# Mutating a minibinder against a tautomerase family protein

The starting design is an 82-residue minibinder: GFERITAIAELRNPDGEPILLRIVHDAEPRARSRDERRRRIRRIIRAVIIAVRAIATFFPGGGFQVRIRVDDGRTITIQIDN

Its target is a tautomerase family protein from Alphaproteobacteria: MFIKETPCLSYHGACDQQSIVVNLSAIESIGYSMPLIDIHVMEAVFSDEEKAQIISETAKAFGKVTGKALQDMTTVRVHEVKSGHWGGADNLWTTQRALELKRGE

Co-folded model of the target and the binder:
Amino acid sequence: MFIKETPCLSYHGACDQQSIVVNLSAIESIGYSMPLIDIHVMEAVFSDEEKAQIISETAKAFGKVTGKALQDMTTVRVHEVKSGHWGGADNLWTTQRALELKRGE
Amino acid sequence: GFERITAIAELRNPDGEPILLRIVHDAEPRARSRDERRRRIRRIIRAVIIAVRAIATFFPGGGFQVRIRVDDGRTITIQIDN
């Protein structure tokens, strides 16, 4: 089993070196919460069945941390971003490129 | 009042290209201490990592990176192998 955390990359003071403090083994009690989770994916990369799986697995993952009651109060939405409407200064992300990655290319 | 914590997570391939953008909004009564807020943030990050690992199974290979930015200015980068 392997878990790796990278050092903190955001710096405006020494106390911001906390990237290594993420710990997946802790189980915490929670207060009242009304979570909303928005997930953005490139259009036409995932099937309807895969999007439904993403929704279910995301809510269940949250429930493993927060408990069944809050899992039932968690809303997950999957949004598709049109091909070419996601990118940076020098490149645009496309459905074709995402499908190449999904196929292992 | 209530406080909303926003966490923005990107799953990236080894070449740095984003595969997924995930935004988590969590609304709870305002944390009464820094320790309460820190525990709440850790809970959100843990849930995001678990969900991102499940999604990463759609992409063969390893060396994926999850970058998580929380609205208190903290940025966390985690390596994920399938």
């Amino acid at each position: 089993m392997f878990i790796k955390e990278t050092p903190c990359l955001s710096y405006h003071g020494a106390c911001d070196q906390q990237s290594i403090v993420v710990n997946l083994s802790a189980i915490e009690s929670i207060g009242y919460s009304m979570p909303l989770i928005d997930i953005h994916v490139m259009e036409a990369v995932f099937s309807d069945e895969e999007k439904a799986q993403i929704i279910s697995e995301t809510a269940k993952a949250f429930g493993k941390v927060t408990g069944k009651a809050l899992q039932d109060m968690t809303t997950v939405r999957v949004h598709e971003v049109k091909s070419g409407h996601w990118g940076g200064a020098d490149n645009l992300w496309t459905t074709q490129r995402a499908l190449e990655l999904k196929r292992g290319e | 009042g209530f406080e909303r914590i926003t966490a923005i997570a990107e799953l990236r391939n080894p070449d740095g290209e984003p595969i997924l953008l995930r935004i988590v909004h969590d609304a709870e009564p305002r944390a009464r201490s820094r320790d309460e807020r820190r525990r709440r943030i850790r809970r959100i990050i843990r849930a995001v990592i678990i969900a991102v690992r499940a999604i990463a199974t759609f992409f063969p290979g390893g060396g994926f990176q999850v970058r998580i930015r929380v609205d208190d200015g903290r940025t966390i980068t985690i390596q994920i192998d399938n």

The binder's first helix lies against the target's helical surface, with R46, A47 and I50 around target V65, and F58 and F59 against target F46. Binder loop residues E17 and P18 meet target W93, while D26 and E28 on strand 2 reach target S33 and Y32. All structures and effects on binding are computed predictions, not measurements.

## Step 1: L21→F/R39→E/R43→K

Q: On strand 2, L21 grazes target D38 and I39. In the helix, R39 has no stable partner and R43 skims target V65 and T66. How does L21→F/R39→E/R43→K fare?

A: It scores about level with the start, which remains the working design. The pose shifts, but F21 only brushes target H40, V41 and W86, suggesting that the ring adds little packing.

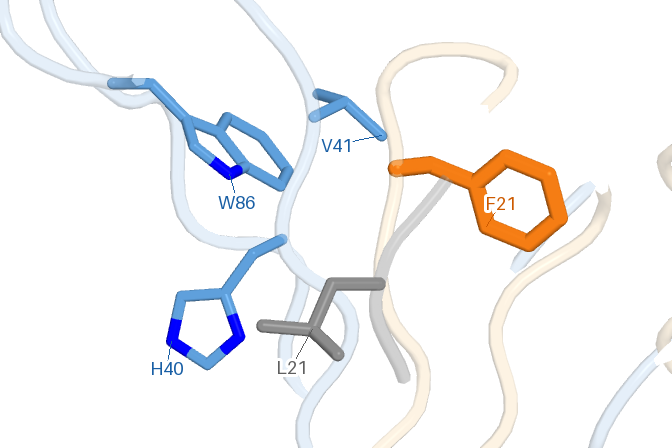
L21→F, old side chain gray and new orange, with target H40, V41 and W86 in blue. The close-ups each come from a single predicted structure, whose polar contacts are dashed; the text follows the consensus of the predictions, so the two can differ.

## Step 2: D26→E/R39→N/Q79→L

Q: D26 hydrogen-bonds to target S33, while R39 and strand 4's Q79 lack lasting contacts. What does D26→E/R39→N/Q79→L do?

A: Predicted binding is essentially unchanged, and the mutations are dropped. E26 merely grazes target S33, P35 and F62, so the original hydrogen bond may matter little.

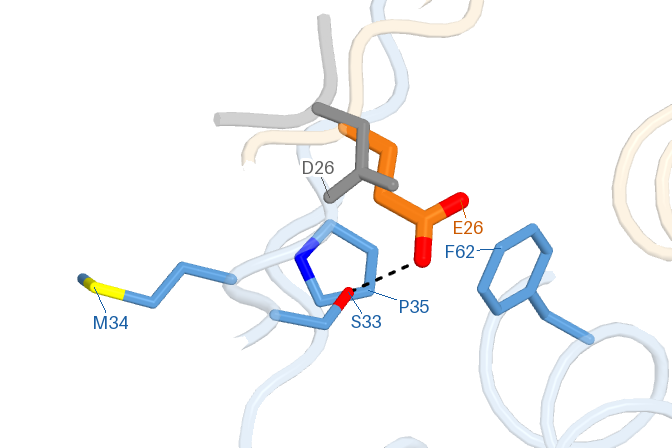
D26→E with target S33, P35 and F62.

## Step 3: L21→Q/D26→G/I49→L

Q: L21 lightly touches target D38 and I39, D26 bonds to target S33, and helical I49 has no regular partner. What follows from L21→Q/D26→G/I49→L?

A: The set is computed to be strongly unfavorable, and no reliable pose emerges. Losing a hydrophobic side chain and adding a flexible glycine might destabilize strand 2.

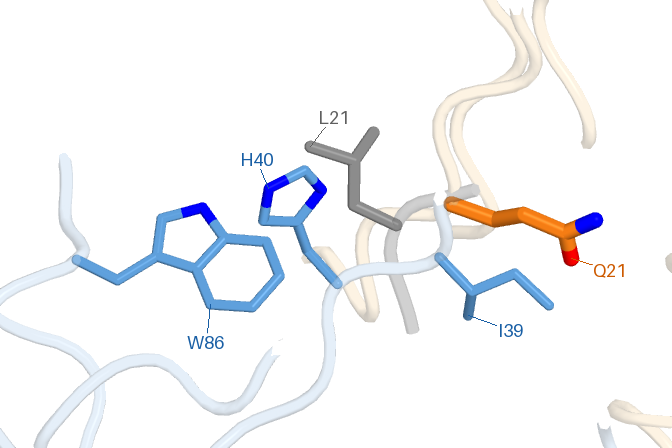
L21→Q with target I39, H40 and W86.

## Step 4: E28→D/I55→Y/R74→W

Q: E28 rests on target Y32, helical I55 brushes target I54, and strand 4's R74 makes no consistent contact. What about E28→D/I55→Y/R74→W?

A: It scores far below the working design. The binder cannot be placed with confidence, so contacts offer no explanation.

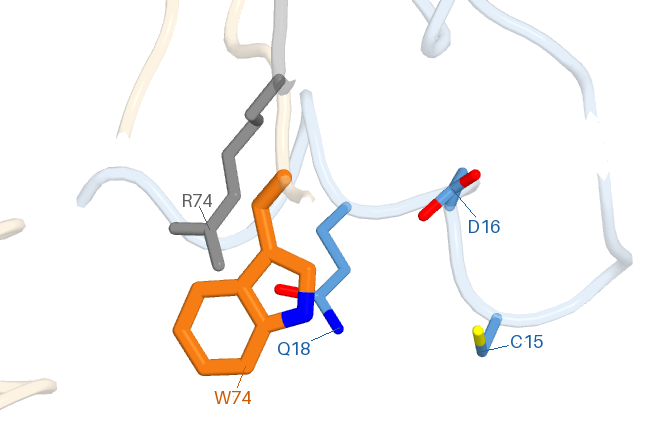
R74→W with target C15, D16 and Q18.

## Step 5: V24→I/E28→Y

Q: On strand 2, V24 grazes target L36 and E28 meets target Y32. How does V24→I/E28→Y compare?

A: It is predicted to improve binding and becomes the working design. In a shifted pose, I24 packs against target I37 and F62, while Y28 holds no steady contact. Reaching this hydrophobic patch may help, though neither mutation is tested alone.

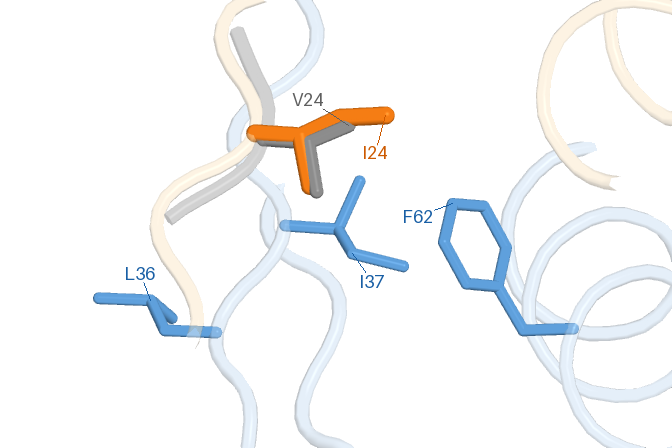
V24→I with target L36, I37 and F62.

## Step 6: F2→H/L20→F/R46→E

Q: Loop residue F2 touches target Y32, strand 2's L20 covers target I39, H40 and V41, and R46 leans on target V65. What does F2→H/L20→F/R46→E bring?

A: The variant is inferior by the score. The binder moves, H2 disengages, and F20 retains only target V41, although E46 still meets target V65. Binder D15 also loses its salt bridge to target R97. These losses plausibly add up.

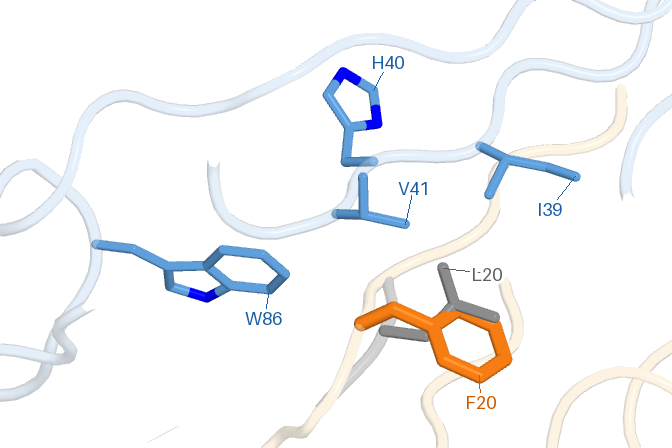
L20→F with target I39, H40 and V41.

## Step 7: F2→Y/A51→E

Q: F2 sits against target Y32, and helical A51 against target T58. What happens with F2→Y/A51→E?

A: The pair is predicted to impair binding severely and yields no trustworthy pose. Burying glutamate's charge against the target helix could be costly, but its effect is not isolated.

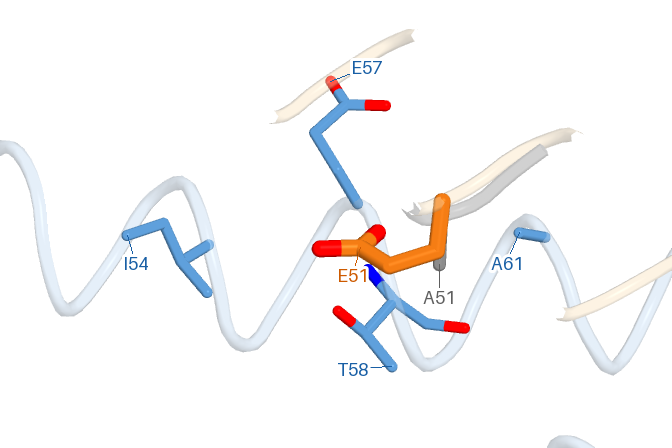
A51→E with target I54, E57, T58 and A61.

## Step 8: E17→R/I44→V

Q: E17 contacts target W93 and forms a salt bridge with target R97, while helical I44 skims target F62. Where does E17→R/I44→V land?

A: It scores below the working design. R17 keeps target W93 but loses the bridge, and V44 falls out of contact as the pose shifts. Repulsion from positively charged target R97 may contribute.

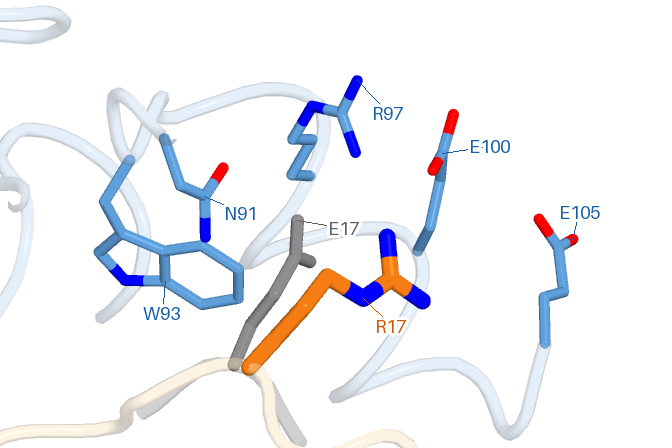
E17→R with target W93 and R97.

## Step 9: A47→V/F58→H/F59→Y

Q: A47 nestles against target F62 and V65. F58 and F59 share target F46 and K102, with F58 also on target E50 and I54, and F59 on target L101. How does A47→V/F58→H/F59→Y perform?

A: By the score it is far inferior, and its placement is uncertain. Valine may crowd a tight site, or the more polar rings may suit the hydrophobic surface poorly.

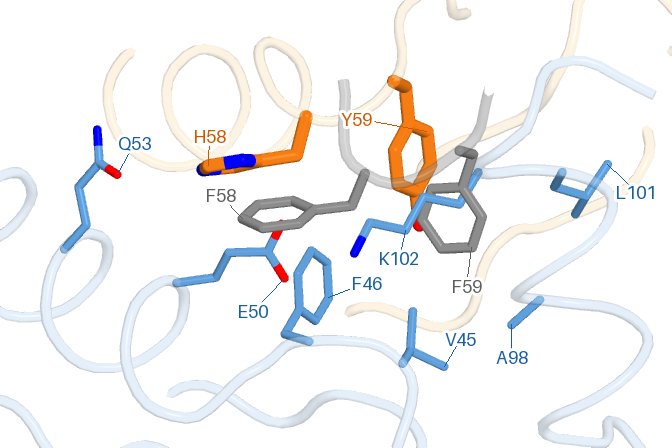
F58→H/F59→Y with target F46, E50, L101 and K102.

## Step 10: R22→K/H25→E/I55→M

Q: On strand 2, R22 lies against target I37 and I39, and H25 pairs backbones with target L36. I55 contacts target I54. What comes of R22→K/H25→E/I55→M?

A: The combination is computed to be unfavorable. All three positions keep their partners despite a shifted pose, leaving the result unexplained.

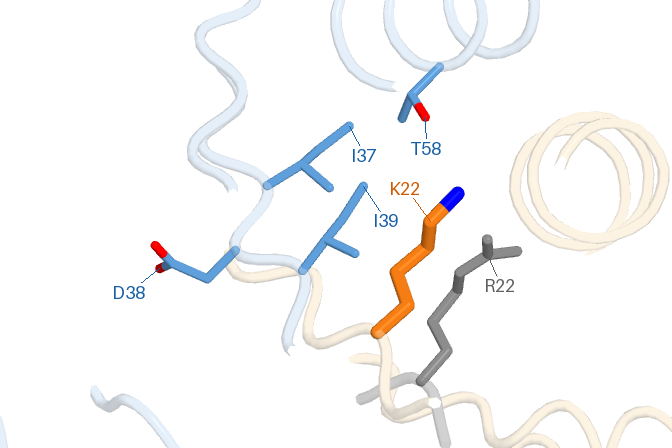
R22→K with target I37, D38 and I39.

## Step 11: F2→L/I23→V/I24→T

Q: F2 meets target Y32, strand 2's I23 shares a backbone hydrogen bond with target D38, and I24 touches target I37 and F62. What does F2→L/I23→V/I24→T yield?

A: It is superior by the score and becomes the working design. L2 disengages, and E17 loses its salt bridge. However, V23 takes over target I37 and F62, while the backbones of T24 and L20 bond to target L36 and H40, respectively. The strand appears to slide into a better-fitting register.

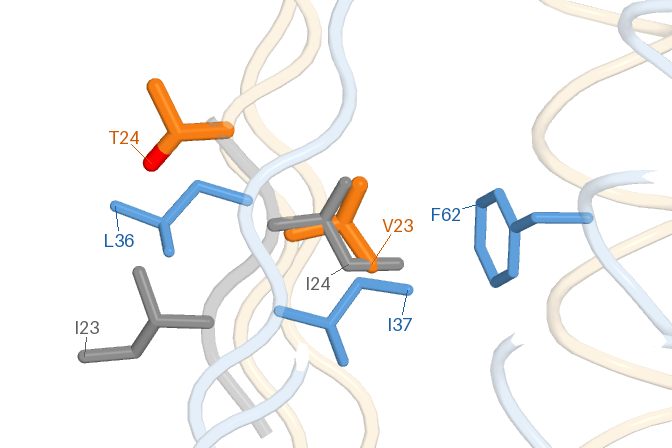
I23→V/I24→T with target L36, I37 and F62.

## Step 12: L20→P/R22→Q/R43→K

Q: L20 and R22 pair backbones with target H40 and D38, and L20 also touches target W86. R43 rests on target V65 and bonds to its backbone. How does L20→P/R22→Q/R43→K fare?

A: Binding is predicted to be greatly impaired. P20 meets target M42, W86 and W93, Q22 pairs with target H40 instead, and K43 loses contact. Proline has no backbone NH to donate, which may force the changed strand register.

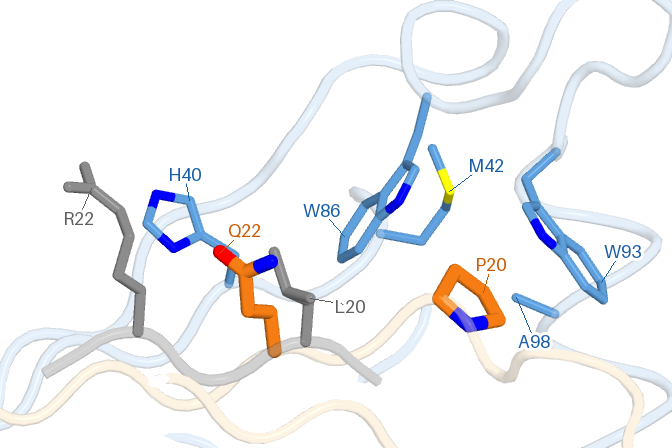
L20→P/R22→Q with target H40, M42, W86 and W93.

## Step 13: L20→F/L21→M

Q: L20 engages target H40 and W86, and L21 lies on target I37 and I39. What is the effect of L20→F/L21→M?

A: The pair scores below the working design. Both positions keep their partners, but binder I19 leaves target V41. The new side chains may disturb neighboring packing.

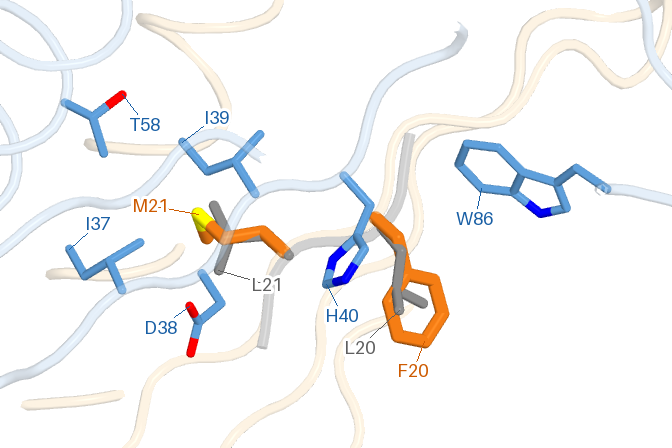
L20→F/L21→M with target I37, I39, H40 and W86.

## Step 14: I19→L/A54→I

Q: Strand 2's I19 contacts target V41, and helical A54 grazes target E57. What results from I19→L/A54→I?

A: The change is computed to be unfavorable. I54 gains packing against target E57 and T58, but L19 disengages, and binder L21, V23 and A47 lose contacts. Extra bulk on the helix, or leucine's lower strand preference, might explain the displaced pose.

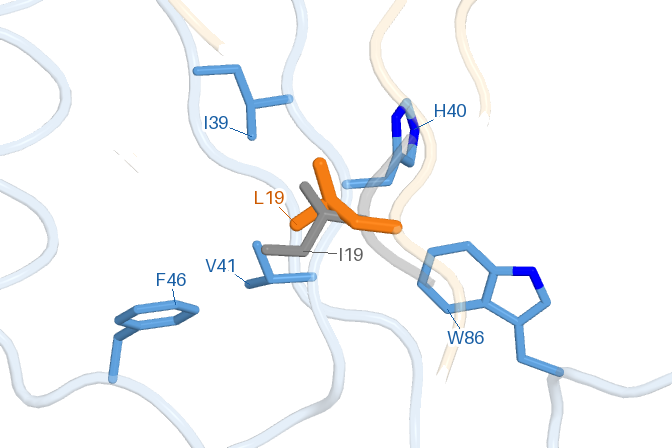
I19→L with target I39, V41 and F46.

## Step 15: T24→V/A51→I/D71→S

Q: T24 pairs with target L36, A51 brushes target T58, A61 and F62, and loop residue D71 has no lasting partner. Where does T24→V/A51→I/D71→S fall?

A: It scores about the same and is not kept. V24 meets target I37, I51 meets target T58 and F62, and the backbone bond to target H40 passes from L20 to L21. Gains may be offset by lost packing against target V41 and W86.

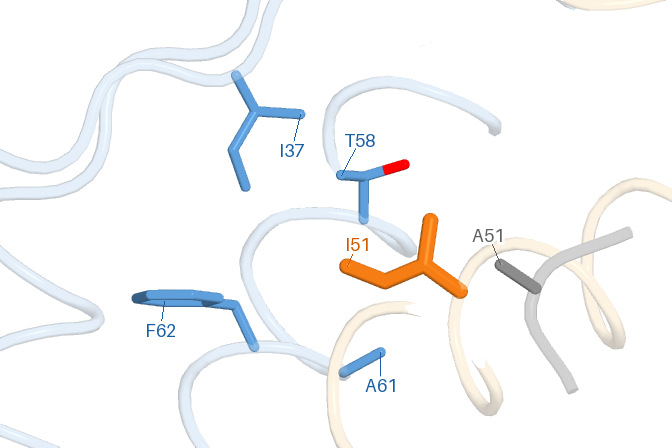
A51→I with target T58, A61 and F62.

## Step 16: E17→Y/L21→V/A27→Q

Q: E17 now touches target A98, L21 covers target I37 and I39, and strand 2's A27 skims target Y32 and S33. How does E17→Y/L21→V/A27→Q compare?

A: It scores above the working design and is kept. Y17 spreads across target M42, V45, W93 and A98, V21 retains target I39, and Q27 settles against target S33. An aromatic ring plausibly suits that hydrophobic cluster, though the credit cannot be divided among the mutations.

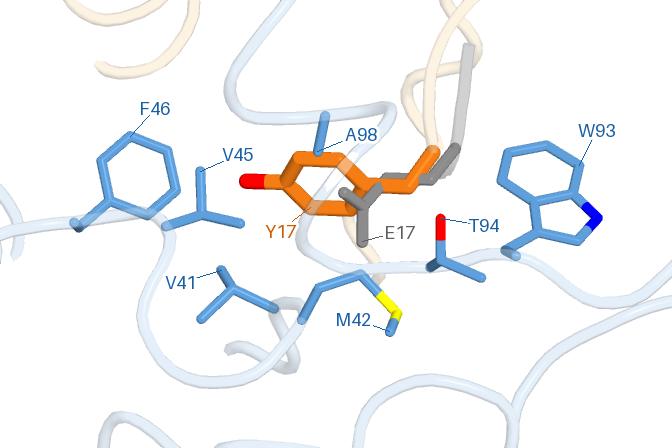
E17→Y with target M42, V45, W93 and A98.

## The final design

The best design carries the mutations of steps 5, 11 and 16, with T24 superseding I24. It scores far above the start, with a confidently predicted interface.

Its sequence is: GLERITAIAELRNPDGYPILVRVTHDQYPRARSRDERRRRIRRIIRAVIIAVRAIATFFPGGGFQVRIRVDDGRTITIQIDN

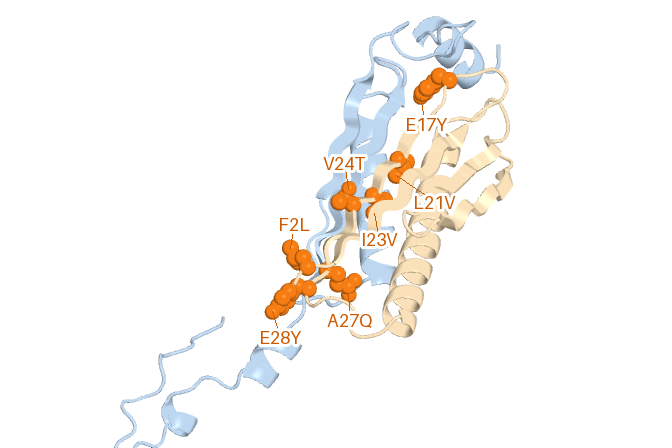
The final complex, with the target pale blue, the binder pale orange, and side chains that differ from the start as orange spheres.

## What this target wants

The predictions favor a binder strand whose positions 20, 22, 24, 26 and 28 pair backbones with target H40, D38, L36, M34 and Y32. Between them, branched hydrophobic residues at 19, 21 and 23 cover target V41, I39, I37 and F62. Tyrosine at binder position 17 and proline at 18 suit the surface around target W93.

Along the binder helix, the favored design keeps small A47 against target F62 and V65, and aromatic F58 against target F46 and I54, with neighboring F59 on target K102.

Because mutations come in groups, the cautions are tentative. The predictions argue against proline or phenylalanine at binder position 20, arginine at 17, glutamate at 51, glutamine at 21 together with glycine at 26, and more polar rings at 58 and 59.